Researcher: The target is the putative deoxyribonuclease RhsA from Enterobacterales, possibly just one domain of it.

Target sequence: MISRLFSNAPVILPCFCGQYEDEESGLFYNRHRYYDRETGQYLSPDPLGLNGGLNPYSYVHNPANWVDPLGLTGCPTNSIKYGELDHLGRPTGVHATLDKGHINMGTHANPDIQPPGFITGKGSNRARGHLLGRQLGGSGDDVRNLVTLQQRPANTPVMSGVEGRIRKALEQGEVVEMSSIPIYKGPSRKPAGITMKAEGSGGFFEYVTVLNPPGI

Starting minibinder sequence: MVLKEPLDLEIRPDMSPEEEERAMAEFEARIRDIVLEIVDLARNNPGYKYPTPLEVSLKVSGGIRYSIDSEQ

Backbone model:
Amino acid sequence: MISRLFSNAPVILPCFCGQYEDEESGLFYNRHRYYDRETGQYLSPDPLGLNGGLNPYSYVHNPANWVDPLGLTGCPTNSIKYGELDHLGRPTGVHATLDKGHINMGTHANPDIQPPGFITGKGSNRARGHLLGRQLGGSGDDVRNLVTLQQRPANTPVMSGVEGRIRKALEQGEVVEMSSIPIYKGPSRKPAGITMKAEGSGGFFEYVTVLNPPGI
Amino acid sequence: MVLKEPLDLEIRPDMSPEEEERAMAEFEARIRDIVLEIVDLARNNPGYKYPTPLEVSLKVSGGIRYSIDSEQ
Repeated sequence: MISRLFSNAPVILPCFCGQYEDEESGLFYNRHRYYDRETGQYLSPDPLGLNGGLNPYSYVHNPANWVDPLGLTGCPTNSIKYGELDHLGRPTGVHATLDKGHINMGTHANPDIQPPGFITGKGSNRARGHLLGRQLGGSGDDVRNLVTLQQRPANTPVMSGVEGRIRKALEQGEVVEMSSIPIYKGPSRKPAGITMKAEGSGGFFEYVTVLNPPGI
Repeated sequence: MVLKEPLDLEIRPDMSPEEEERAMAEFEARIRDIVLEIVDLARNNPGYKYPTPLEVSLKVSGGIRYSIDSEQ
């Protein structure tokens, strides 16, 4: 059992959602690294067998999160952090720690919200794109979670494909840490792309930038 | 501009947390530059489509192997 010295692994954090809102979520992001799977893996022991919960620093800041019915709702919604809008009113990104309890807990995009650069009208090929998808728990009612995307191909199938793979990892029992960060060109109202990163407790990995070209 | 292969992110086991953060930031800056160039190509060429997302492959330099409770 060699890899225990390497145990800054994501498996320490499953289901400790309140801790992700604390300073440890920043440390967690800085410590997640993957090694070449052909030549090495770090230890992923029974992730909760040693019970990271025995560590008071890991999950005692909010006892209500601990008494949340195990397995009924999964991590609380405060495990999702929407970045504030920038000076042009544009979304700046979402960071989240997800488990299977987040699946389908989001909301459809509110049609009364027009993300920056949104154009109404049939055939416009525009979508109110979630930075964190509805099927992953992302809000369609929070302006910080909505950007203007091409409906095809950026929103569907490219971005929805990435979201589907993340959901599959959640369904398999992984806890997934992810971010979805828009890239803007100067003062543009629409993102040029969305960088999605995801790292799962069972070795799931995504690092993909979805392209959102200026449209057809 | 044509990308022929996935972008590689290299993390070495001997990197400090600060070195890793810097490498990630530099890599992300490279990604942003590529995306912005693609936008300019799409704007200047009305029929241009670049449907392929930019995918990152994680590479471990140095060949260090870390084992779990069982051999890999």

All structures and binding effects here are model predictions, and experiments might show something different.

Researcher: The first step is I64T, in the binder's third strand, where I64 has no consistent contact with the target. Does the variant bind more tightly?

Modeller: No, predicted binding is essentially unchanged. The binder sits differently, with T64 just grazing the target's Y35. The starting sequence remains the working design.

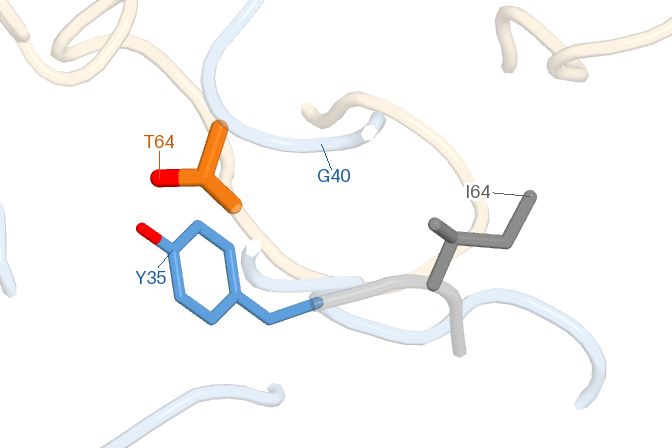
I64T near target Y35 and G40, with the old binder overlaid on the new pose, the old side chain gray, the new one orange and target residues blue. Throughout, dashed lines are the polar contacts of just the one model drawn; the text follows the consensus of the predictions, so the two can differ.

Researcher: L54, in the binder's second strand, makes a backbone hydrogen bond to target T209 and rests against T209 and L211. Does L54T compromise recognition?

Modeller: Yes, severely, in the prediction. The model finds no reliable placement for the binder. Threonine keeps the backbone groups, so the likely problem is a shorter, more polar side chain covering that patch poorly. L54 stays.

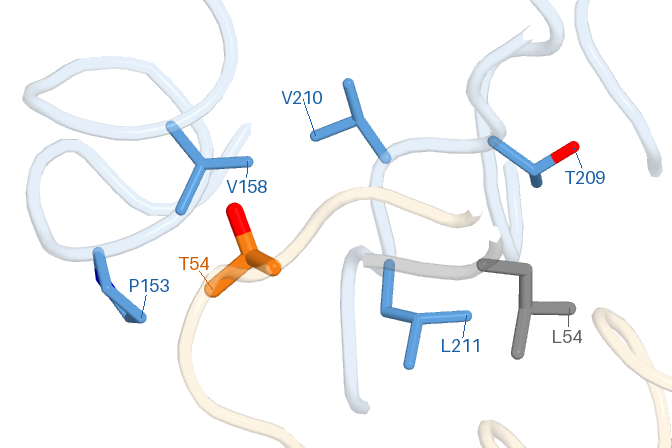
L54T overlaid on the earlier pose, with target T209, V210 and L211.

Researcher: E28, on the binder's helix, forms a salt bridge with target K197. Would E28K be a gain or a loss?

Modeller: A large predicted loss, with no convincing bound arrangement. Reversing the charge presumably replaces an attraction with repulsion between lysines, so E28 is kept.

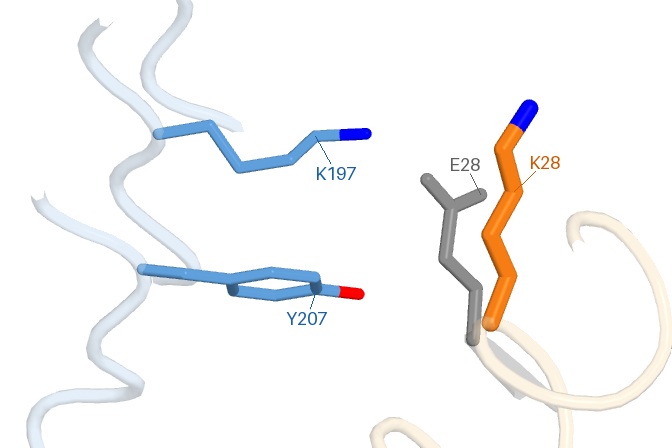
E28K overlaid on the earlier pose, with target K197 and Y207.

Researcher: Further along the helix, I38 leans on target L211. Does I38A cost us anything?

Modeller: Yes, much of the predicted binding is lost, and the binder's position becomes uncertain. Alanine is probably too short to cover L211 or to support the neighbouring binder side chains. We keep I38.

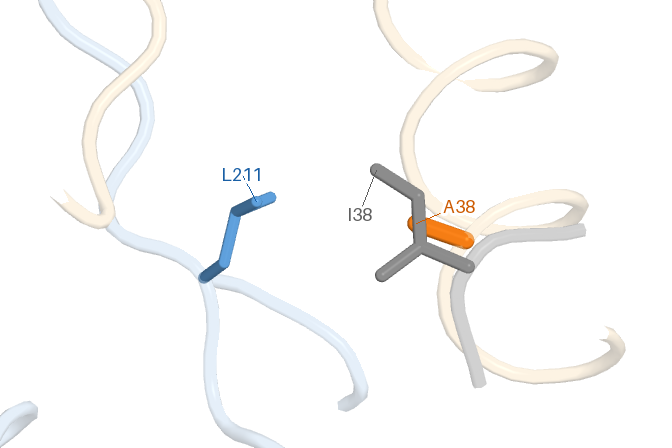
I38A beside target L211.

Researcher: P53, in the binder's second strand, lies against target V158 and V208. Should P53S go into affinity maturation?

Modeller: Yes, it gives a large predicted boost and becomes the working design. S53 only brushes target V158, V208, T209 and L211, but the binder shifts. Its T52 gains a backbone hydrogen bond to target L211, its Y50 reaches target P214, and its V39 moves from target A192 to K185. Removing proline's rigid ring may let the backbone pair further along the target's strand.

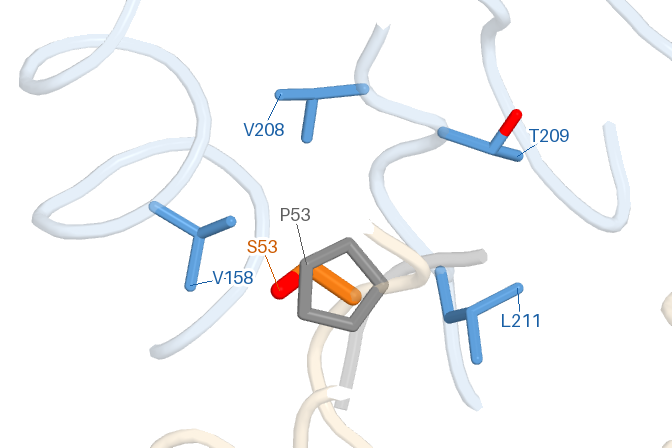
P53S with target V158, V208, T209 and L211.

Researcher: The binder's helical V35 nestles among target I183, A192 and L211. Does the V35R variant bind more tightly than the working design?

Modeller: No, computed binding is far weaker, and no dependable complex emerges. A long, charged arginine probably cannot fit this compact hydrophobic site. V35 stays.

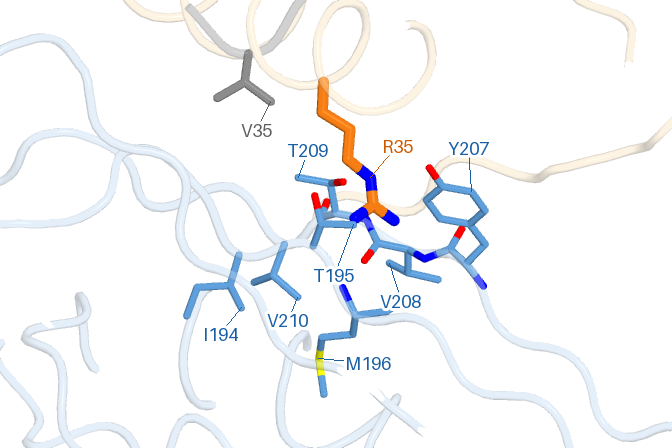
V35R overlaid on the earlier pose, with target I194 to M196 and Y207 to V210.

Researcher: T52, in the loop before the binder's second strand, touches target P153 and has that backbone bond to L211. Does T52D compromise recognition?

Modeller: No, predicted recognition improves, so T52D joins P53S in the working design. D52 keeps both interactions and also meets target V158. The binder shifts, bringing its L58 against target Y20 and its V60 against Y20 and E21. The benefit may come from this reseating, since no salt bridge appears for the aspartate.

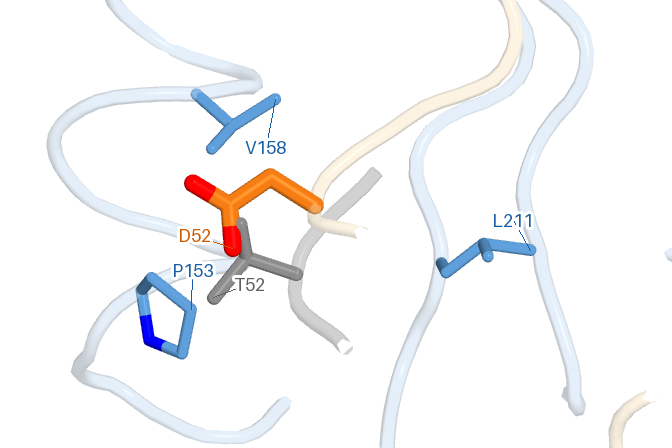
T52D with target P153, V158 and L211.

Researcher: Next door, the binder's P51 contacts target L211. Would P51S be a gain or a loss?

Modeller: Neither, according to the prediction. S51 only skims L211, and binder Y50 loses its contact there. Binder V39 trades target K185 for A192, while binder R43 moves clear of K185's like charge. These effects may be small or may offset each other. The working design keeps P51.

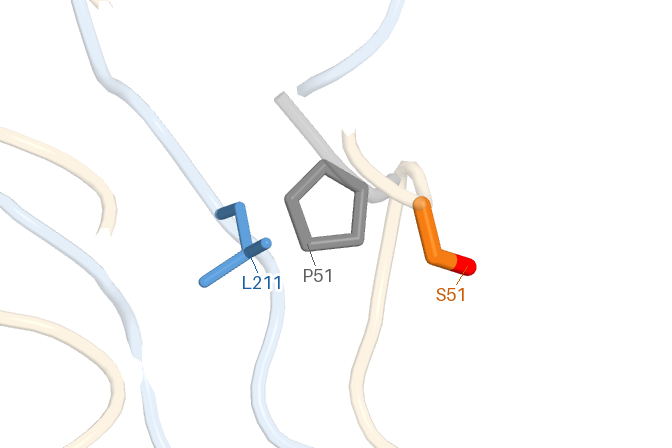
P51S beside target L211.

Researcher: S67, in the binder's third strand, has no regular partner on the target. Does S67Y cost us anything?

Modeller: Yes, predicted binding drops sharply. Y67 makes only glancing contact with target I2, and the binder moves. Its L9 gains target Y207, but its I31 loses that ring, and its L58 and V60 leave target Y20. The bulky tyrosine may disturb the binder's own packing, though the contacts do not establish that. S67 stays.

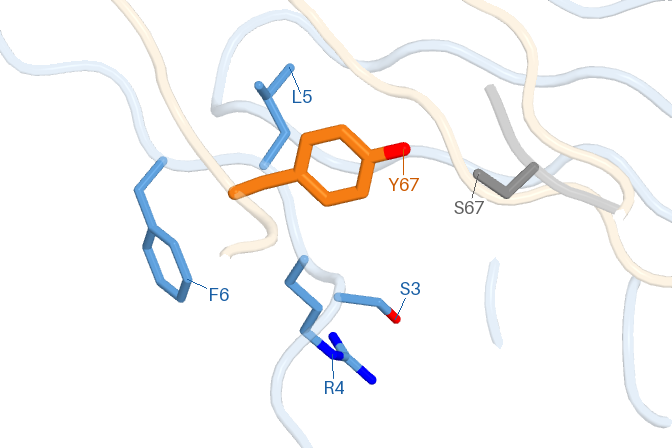
S67Y near target S3, R4, L5 and F6, with the old binder overlaid on the new pose.

Researcher: On the binder's helix, L36 lies against target I183 and K185. Should L36D go into affinity maturation?

Modeller: No, it seems to undermine predicted binding. D36 loses I183 and scarcely reaches K185. As the binder shifts, its I38, L58 and V60 lose target L211, Y20 and E21, respectively. Leucine probably suits this spot because it covers both the isoleucine and the lysine's hydrocarbon stem.

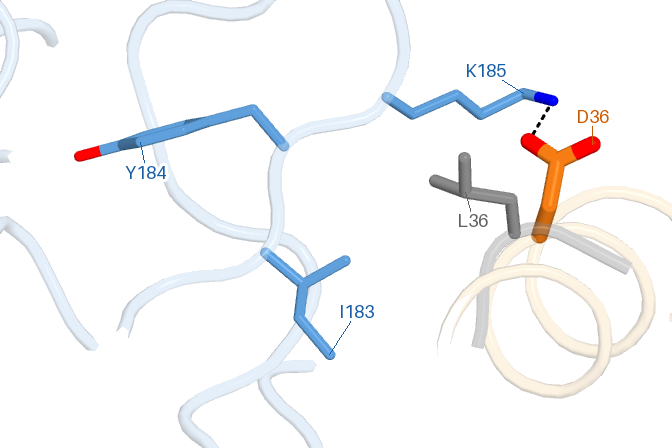
L36D with target I183, Y184 and K185.

Researcher: The binder's helical R43 sits close to target K185, and both are positive. Does the R43E variant bind more tightly?

Modeller: No, modelled binding is weaker. E43 does form a salt bridge with K185, but binder L58 and V60 lose target Y20, and V60 also loses E21. Those distant losses may outweigh the new charge pair, although why they occur is unclear. R43 is retained.

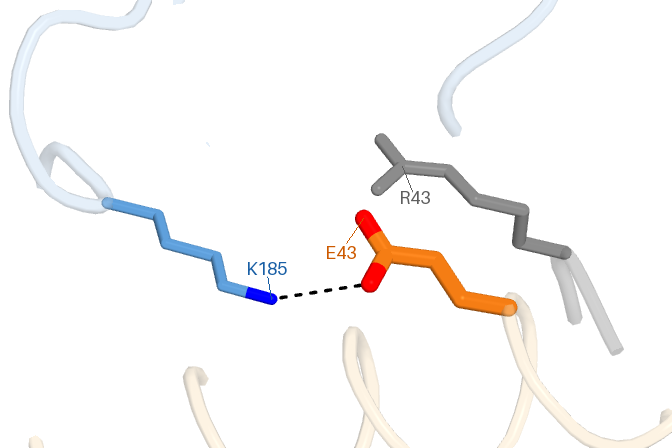
R43E beside target K185.

Researcher: Back to binder V35, among target I183, A192 and L211. Does V35T compromise recognition?

Modeller: Yes, predicted recognition is compromised. T35 touches the same residues, but the binder shifts. Its L54 gains target L211, while its I31, I38 and L58 lose target Y207, L211 and Y20, respectively. Threonine is about valine's size, so together with the arginine result this suggests the site disfavors polar groups. Valine stays.

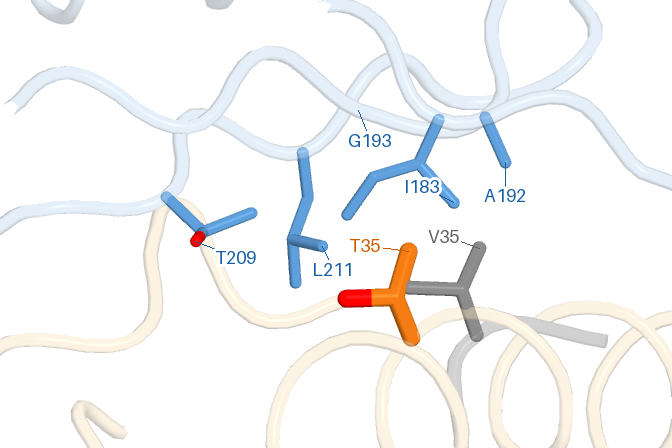
V35T with target I183, A192, G193, T209 and L211.

Researcher: K59, in the binder's second strand, only grazes target E23. Would K59H be a gain or a loss?

Modeller: Neither; computed binding is about the same. H59 grazes E23 too, suggesting that the lysine's charge contributes little here. The working design is unchanged.

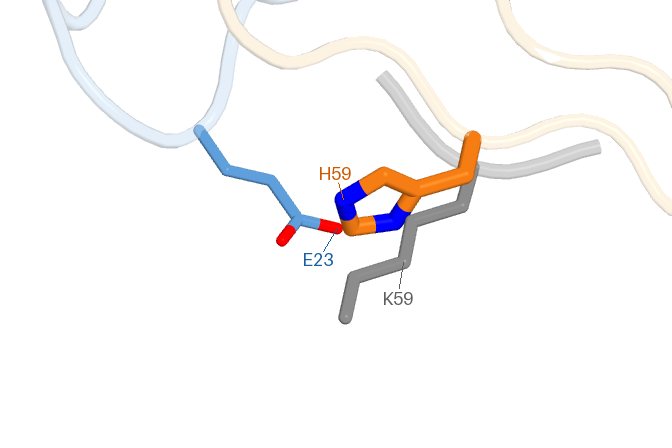
K59H beside target E23.

Researcher: In the same binder strand, V56 makes a backbone hydrogen bond to target Y207 and also sits against it. Does V56R cost us anything?

Modeller: Yes, a great deal of predicted binding. R56 keeps the hydrogen bond but loses the packing, and the shifted binder's L58 and V60 come away from target Y20, with V60 also leaving E21. Backbone pairing alone appears insufficient without a compact hydrophobic side chain, so V56 stays.

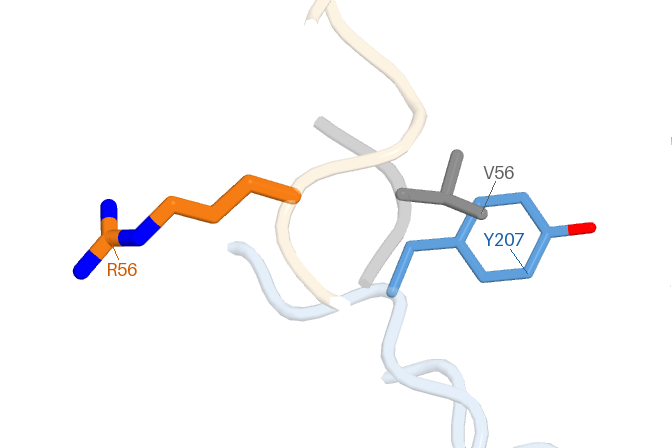
V56R beside target Y207.

Researcher: F27, on the binder's helix, also rests on target Y207. Should F27Y go into affinity maturation?

Modeller: No, it seems to undermine predicted binding badly. Y27 still touches Y207, but the binder moves, its I31 loses Y207, and its L58 and V60 lose target Y20. The added hydroxyl may be hard to accommodate in this hydrophobic cluster. We keep F27.

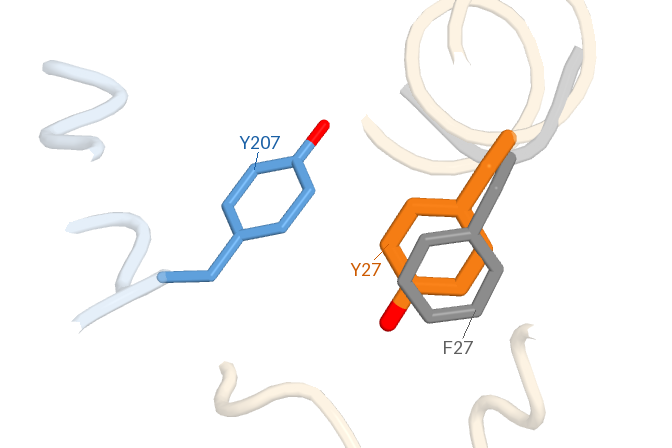
F27Y beside target Y207.

Researcher: The binder's loop residue Y50 lies across target L211, P213 and P214. Does the Y50G variant bind more tightly?

Modeller: No, predicted binding is essentially unchanged. G50 has no lasting contact, but binder V39 exchanges target K185 for A192 and P214, and binder D40 presses against K185. That rearrangement may compensate for the missing ring. The change is not carried forward.

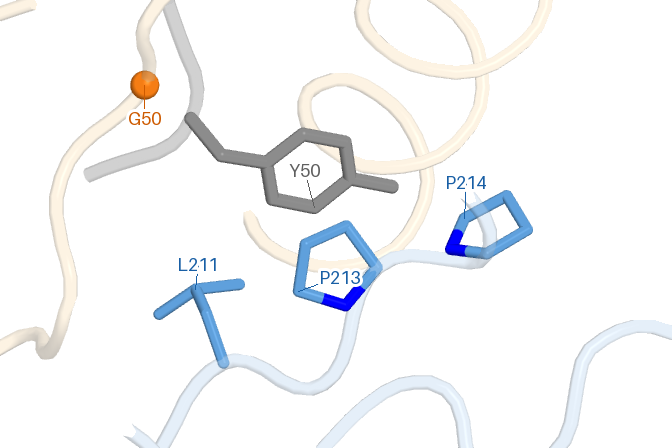
Y50G with target L211, P213 and P214.

Researcher: Which design is best overall?

Modeller: The T52D/P53S variant, which has a confidently modelled interface and is predicted to bind far better than the start.

Final sequence: MVLKEPLDLEIRPDMSPEEEERAMAEFEARIRDIVLEIVDLARNNPGYKYPDSLEVSLKVSGGIRYSIDSEQ

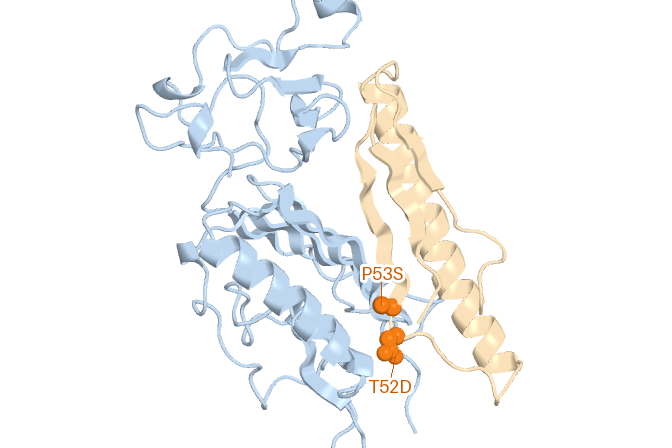
The whole final complex, with the target pale blue, the binder pale orange and the T52D/P53S side chains as orange spheres.

Researcher: What does this target want from a binder?

Modeller: The predictions favor a strand that pairs with the target's own, through backbone bonds from binder D52, L54 and V56 to target L211, T209 and Y207. They prefer serine to proline at binder position 53 and, with that in place, aspartate to threonine at 52.

They also favor hydrophobic cover from the binder: F27 and V56 on target Y207, leucine at 54, I38 on target L211, a compact V35 among target I183, A192 and L211, and L36 against target I183 and K185. Binder E28 supplies a negative charge for target K197. Contacts from binder L58 and V60 to target Y20 often disappear in weaker variants, though neither position is tested directly.

Binder positions 50, 51 and 59 tolerate the changes tried, as does 64 in the starting design. The predictions argue against making the hydrophobic positions polar or trimming I38, reversing the charge at 28, or placing tyrosine at 67. Nor do they reward glutamate at 43, despite its salt bridge, so a new contact is best judged by what happens across the whole interface.